# Editing a nanobody against a Bacteroidales pyrophosphokinase

The target is 2-amino-4-hydroxy-6-hydroxymethyldihydropteridine pyrophosphokinase from Bacteroidales.

Target sequence: MKYYLNIGTNLGDRHSNLMRAIALLSAGTGGCQVSSIVQSRAWGFDSPHDFLNVGVALTTSKTARQVLDWIHGIEAQLGSPCHRDAAGHYIDRLVDIDIVYIEQDTATHGRHSRWQQVTIDEPGLTVPHPHLMERPFFLTPLRQLRPATFES

Starting nanobody, numbered sequentially: QVQLVESGGGLVQAGGSLRLSCAVSGRTSNIFYMGWFRQAPGKEREFVATINRIFDDTLYADSVKGRFTISRDTAKNMVFLQMNSLKIEDTALYYCAVTLGTPGLDVRSVSSVAYWGQGTQVTVSS

Computed backbone of the complex, before any changes:
Amino acid sequence: MKYYLNIGTNLGDRHSNLMRAIALLSAGTGGCQVSSIVQSRAWGFDSPHDFLNVGVALTTSKTARQVLDWIHGIEAQLGSPCHRDAAGHYIDRLVDIDIVYIEQDTATHGRHSRWQQVTIDEPGLTVPHPHLMERPFFLTPLRQLRPATFES
Amino acid sequence: QVQLVESGGGLVQAGGSLRLSCAVSGRTSNIFYMGWFRQAPGKEREFVATINRIFDDTLYADSVKGRFTISRDTAKNMVFLQMNSLKIEDTALYYCAVTLGTPGLDVRSVSSVAYWGQGTQVTVSS
């Protein structure tokens, strides 16, 4: 399946955080495509730091649950969420990695190879991402990595 | 709840053209495909065309490829079907349809459709 991921960061050396996450994703697959970086205000957080987001497209035989576990491991490796402030609140992660969109090849029978949307609605796993259409920092990178396909 | 209102149906001579419109209102945040199905007398409802709201990809039934064009107005949540070179076999009740992205279902399948319009009649005469 082809996975479209989004990496967000608003803490520390934000560009270095994105580059390290991309390197780990690329090393775990046969390579990946990377979008331009999008800068936006923090969504729904009381934080003075702007977010940087980047899209990543990759192909893997992993299931969506396996990809979730894999990206969770990458998030933990780059910055553990285990540290708390003096009030006991979790400190923001260095990166957040989301599965935004999934496509699969449907050319097994119909002579026309095309990718079709994969839809998942399970506990902790909703694809396409439930806020995709509302968040430009998800939608803009996704559209850059995956241009429109028109039938003849 | 989502509401679909079709317009633009009518009587047309073979070789002629019609443009169908569908206004989509209500909770649209989870709608991923907007499209058209049709039902001829005595036949099952069949897929005609759909457009992906995320990317503007289009899919067409083989019987309409090259003659029909689906498009949408992103500002107004409208979907259109431009029907050219109409044939007598295109005579049907045309339904606007939207999907909420049902897992494991083909978007060309009737069972993928979450909401239907009431339909607009297209009649092609010789």

Every structure and binding outcome here is a prediction, with no measurement behind it.

## I to L at position 31, G to P at position 101

Q: True or false: these edits weaken binding.

A: False; predicted binding becomes much stronger. In CDR3, G101 only grazes target T119, whereas P101 makes a backbone-to-backbone hydrogen bond with it, perhaps because proline stiffens the loop. Position 31 has no steady contact either way. Both edits carry forward.

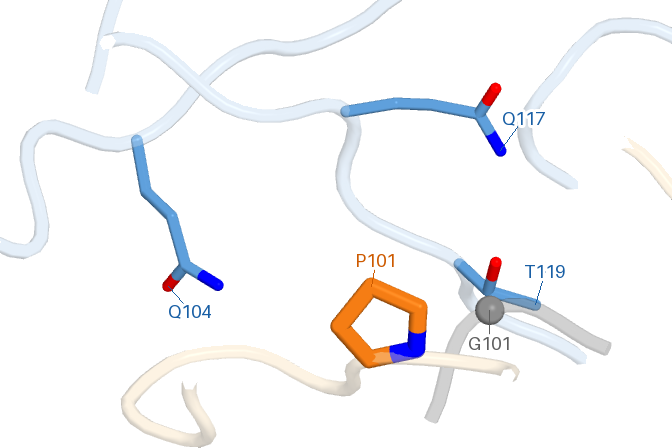
G (gray, overlaid) to P (orange) at position 101, with target Q104, Q117 and T119 in blue. Only one of the repeated predictions is pictured each time, with dashes for its possible hydrogen bonds; some don't hold up in repeat predictions, and the text doesn't count them.

## Y to K at position 33, L to V at position 59

Q: Which way does affinity move in this mutant?

A: Sharply downward, with no reliable pose predicted. In the running best, Y33 lies against target Q117 and hydrogen-bonds to its backbone, while L59 touches target R114. Lysine and the shorter valine may not preserve that packing.

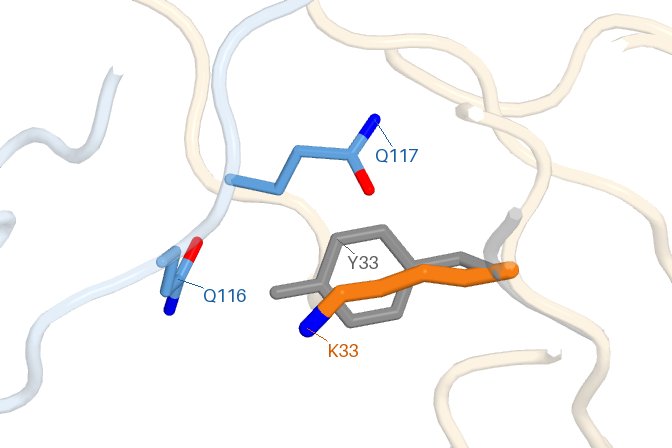
Y to K at position 33, overlaid near target Q116 and Q117.

## F to L at position 32, D to Y at position 106

Q: Could you say whether these edits favor binding?

A: No, they are predicted to be very unfavorable, leaving the pose uncertain. Beforehand, F32 contacts target Q117, P128 and M133, and D106 hydrogen-bonds to target T106 and Q116. Tyrosine may be too bulky for that polar spot.

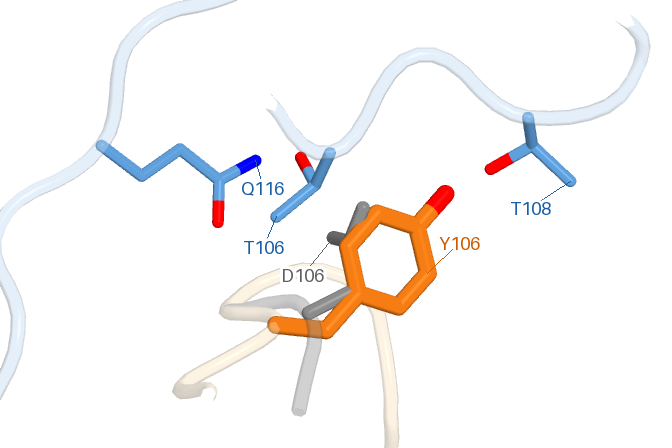
D to Y at position 106, overlaid near target T106, T108 and Q116.

## N to E at position 52, V to P at position 107

Q: True or false: this mutant is a weaker binder.

A: True; it is predicted to be far weaker, without a dependable pose. N52 hydrogen-bonds to target Q117, and the V107 backbone to target Q116. Glutamate adds length and charge, and proline lacks a backbone NH, so either could disrupt these bonds.

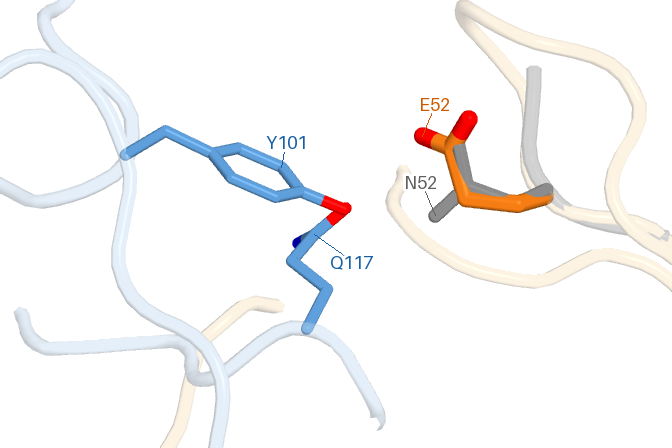
N to E at position 52, overlaid near target Y101 and Q117.

## F to A at position 32, D to G at position 56

Q: In which direction do these edits move affinity?

A: Upward, by prediction. A32 gives up the ring's packing against target P128 and M133, and G56 sheds only faint contacts. The L100 and P101 backbones gain hydrogen bonds to target T119, suggesting that CDR3 has room to settle. This becomes the running best.

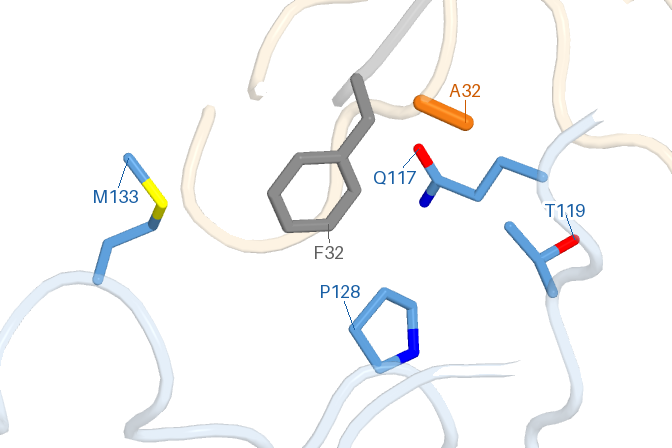
F to A at position 32, with target Q117, T119, P128 and M133.

## L to I at position 31, A to F at position 32

Q: Is this a favorable change for binding?

A: No, predicted binding worsens. Position 31 still makes no steady contact. F32 regains its packing, but the two new hydrogen bonds to target T119 disappear. This supports a preference for a small residue at 32, though that edit is not tested alone.

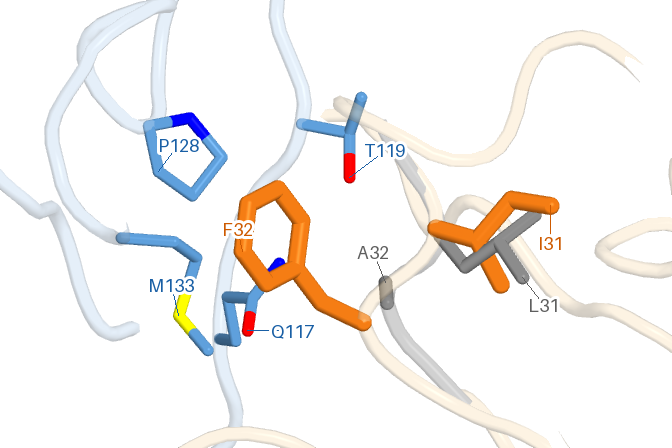
L to I at position 31 and A to F at position 32, with target Q117, T119, P128 and M133.

## N to V at position 52, D to K at position 57

Q: True or false: these edits loosen the nanobody's hold.

A: True; computed binding is much weaker, and no clear pose emerges. Valine's side chain cannot replace N52's hydrogen bond to target Q117. D57 forms a salt bridge with target R146, which would probably repel lysine.

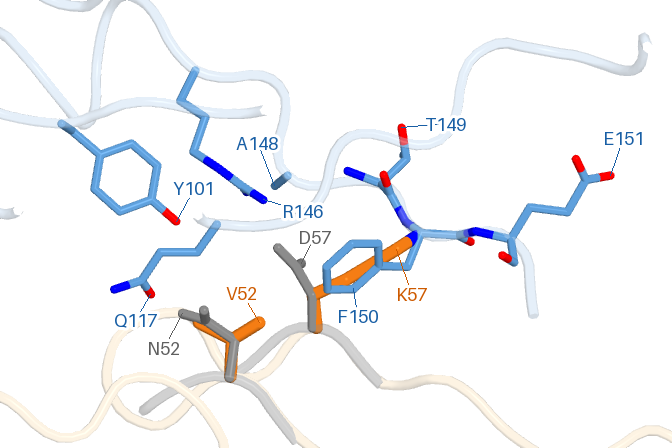
N to V at position 52 and D to K at position 57, overlaid near target Q117 and R146.

## A to P at position 32, D to Y at position 57

Q: Where does affinity go with this pair?

A: Steeply down in the prediction, with the pose unresolved. Tyrosine lacks the charge that pairs D57 with target R146. A32 only brushes the target, but proline there may distort CDR1.

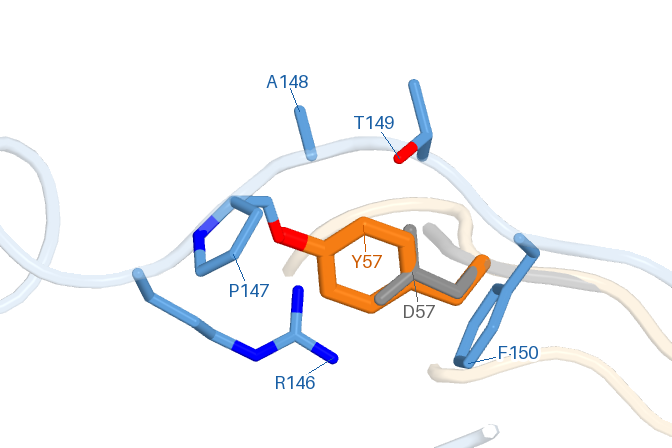
D to Y at position 57, overlaid near target R146 and T149.

## I to S at position 54, P to T at position 103

Q: Would you call these edits favorable?

A: No, modelled binding suffers greatly and the placement is unreliable. I54 rests against target Y101 and M133, and P103 against target M1, V118 and I120. Polar replacements probably suit these hydrophobic patches poorly.

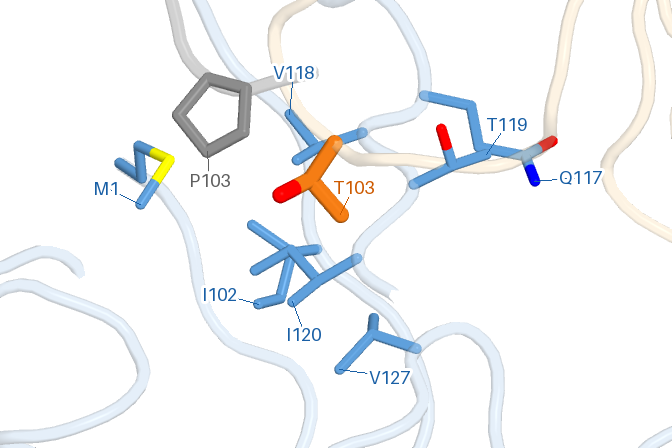
P to T at position 103, overlaid near target M1, V118 and I120.

## P to I at position 101, L to R at position 105

Q: True or false: this mutant binds more weakly.

A: False; predicted binding barely shifts. I101 keeps the backbone-to-backbone bond with target T119 and adds packing against target Q116, while R105 retains the backbone bond to target Q104. Reliance on the main chain may explain the tolerance. The running best stays unchanged.

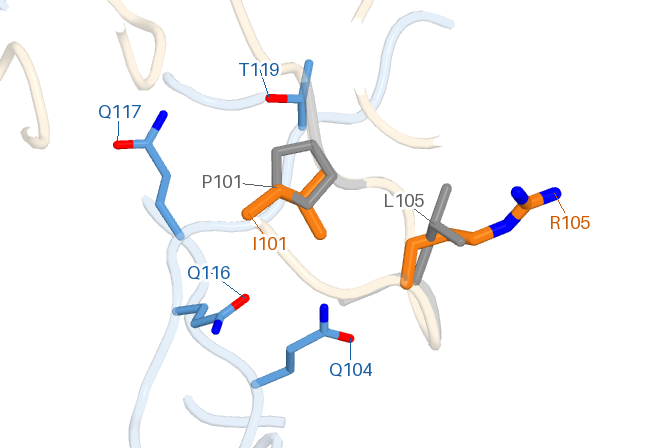
P to I at position 101 and L to R at position 105, with target Q104, Q116 and T119.

## A to Q at position 32, V to H at position 107

Q: Which way do these edits shift affinity?

A: Far downward, with no convincing pose computed. A32 lightly touches target Q117 and T119, and V107 fits against target Q116. Either larger replacement could crowd this strand.

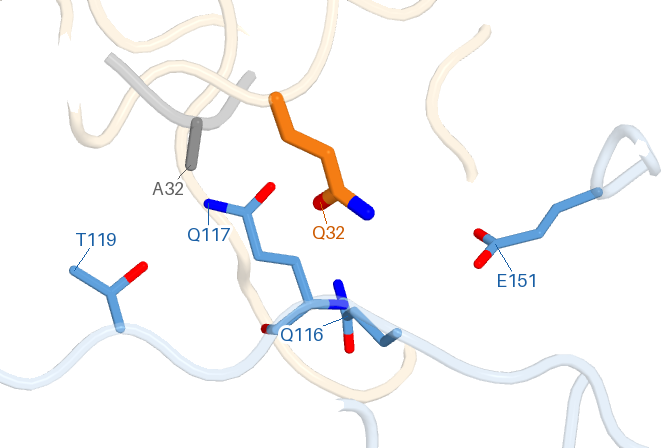
A to Q at position 32, with target Q116, Q117 and T119.

## R to Q at position 53, R to E at position 108

Q: Could you say whether this pair helps binding?

A: Yes, it is predicted to be favorable. R108 sits near the equally positive target R114, whereas E108 just brushes target T108. Position 53 has no steady contact before or after. Relief of repulsion is plausible, though neither edit is isolated. Both carry forward.

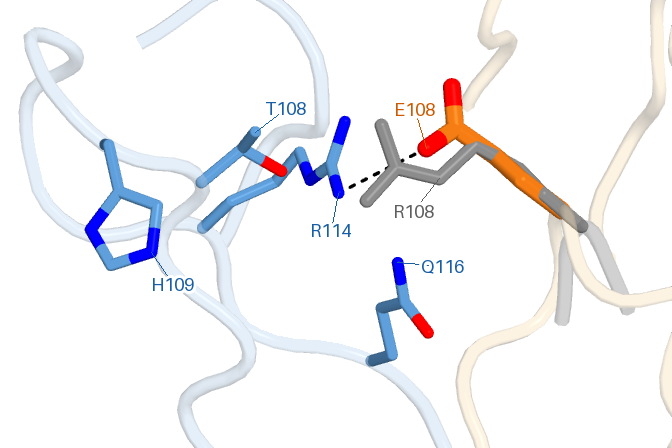
R to E at position 108, with target T108 and R114.

## D to V at position 57, V to L at position 107

Q: True or false: these edits reduce affinity.

A: True; predicted affinity drops heavily, and the pose is uncertain. Valine cannot keep D57's salt bridge with target R146, and leucine may fit target Q116 less well than V107 does.

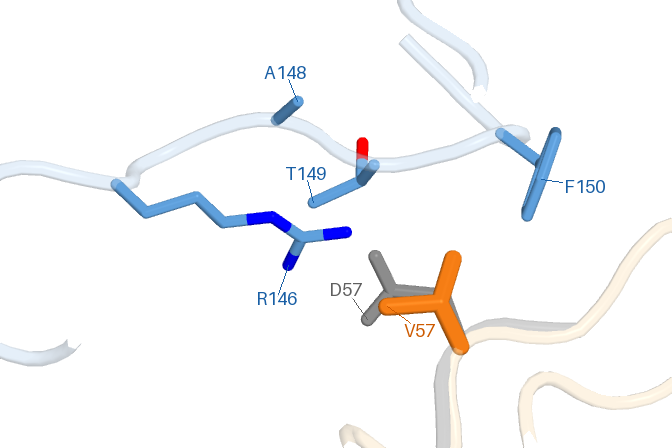
D to V at position 57, overlaid near target R146 and T149.

## Y to Q at position 33, N to Y at position 52

Q: In which direction does this mutant's affinity move?

A: Strongly downward, as modelled. Q33 still hydrogen-bonds to target Q117 but lacks the ring's packing. Y52 loses asparagine's bond to that residue and only skims target Q116. Two CDR3 bonds to target T119 also go.

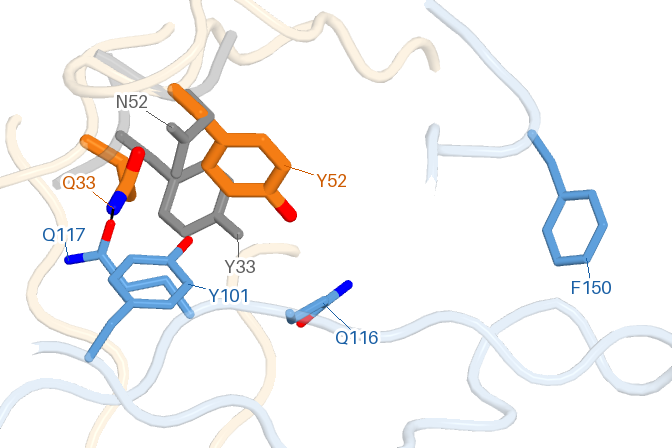
Y to Q at position 33 and N to Y at position 52, with target Q116 and Q117.

## L to F at position 100, D to N at position 106

Q: Are these edits favorable for binding?

A: They are predicted to be neutral. F100 still packs against target T119, though without L100's backbone bond. N106 trades a hydrogen bond to target Q116 for contact with target T106. New contacts from binder L31 and I54 may compensate. Neither edit is kept.

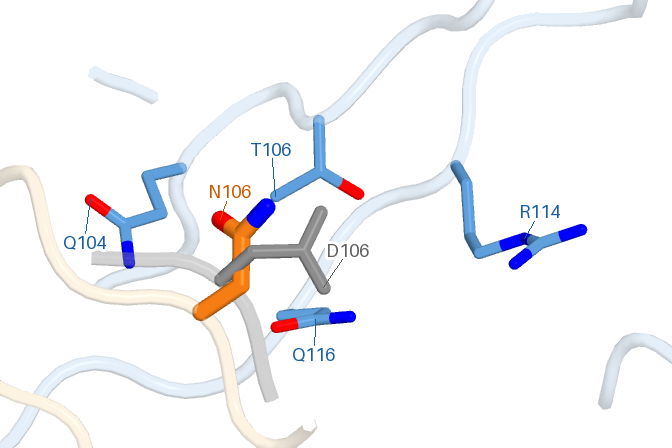
D to N at position 106, with target T106 and Q116.

## N to L at position 52, G to A at position 104

Q: True or false: this pair makes a weaker binder.

A: True; expected binding is far weaker. L52 loses the hydrogen bond to target Q117, and A104 loses glycine's backbone bond to target Q104. The pose shifts, and binder I54 leaves target Y101 and P128.

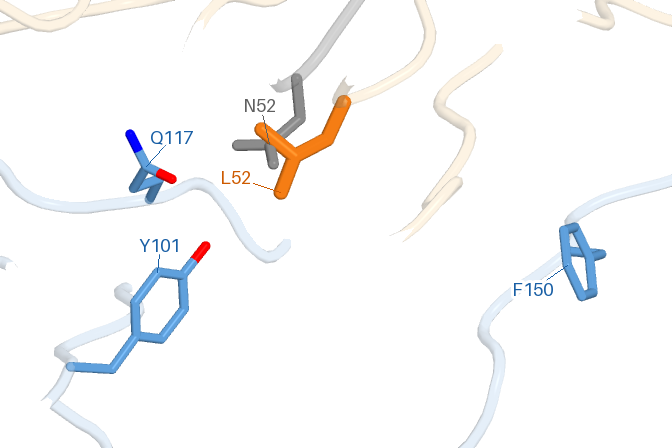
N to L at position 52, with target Y101, Q117 and F150.

## F to H at position 55, G to P at position 104

Q: Where do these edits take affinity?

A: Far lower, with no trustworthy pose predicted. F55 nestles among target Y101, L142, R143 and R146, where the more polar histidine may pack poorly. Proline could disturb the backbone bond between G104 and target Q104.

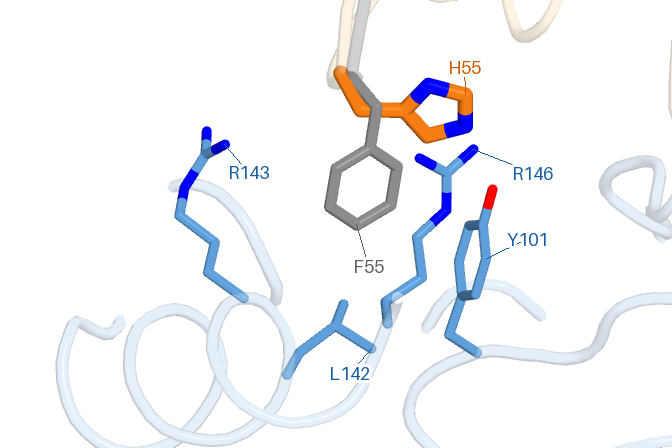
F to H at position 55, overlaid near target Y101, L142, R143 and R146.

## What this target wants from a binder

The overall best, predicted to bind far better than the start, carries L31, A32, Q53, G56, P101 and E108.

Final sequence: QVQLVESGGGLVQAGGSLRLSCAVSGRTSNLAYMGWFRQAPGKEREFVATINQIFGDTLYADSVKGRFTISRDTAKNMVFLQMNSLKIEDTALYYCAVTLPTPGLDVESVSSVAYWGQGTQVTVSS

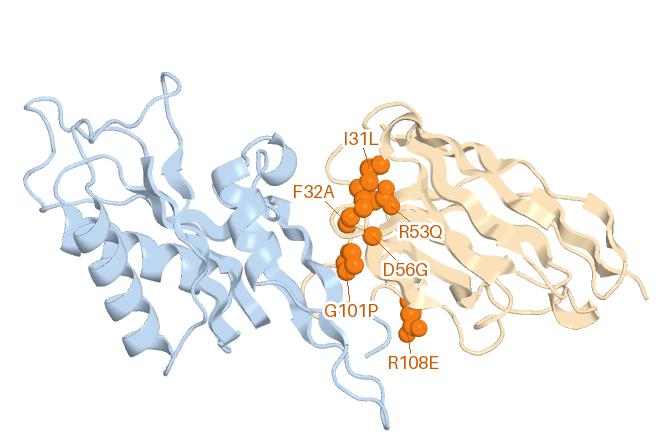
The final complex, with the target pale blue, the binder pale orange and changed side chains as orange spheres.

The predictions favor a CDR3 whose backbone hydrogen-bonds to target Q104, Q116 and T119, with compact hydrophobic P103 and V107, glycine at 104 and a small residue at 32 in CDR1. They also favor aromatic Y33 and polar N52 at target Q117, hydrophobic I54 and F55 around target Y101, and acidic D57 opposite target R146. Binder positions 100, 101, 105 and 106 tolerate some substitutions.

They disfavor losing the acid at 57, replacing N52, making the hydrophobic contacts polar, adding bulk at 32, 104, 106 or 107, and keeping a positive charge at 108. Because every mutant pairs two edits, each single-position preference remains an inference.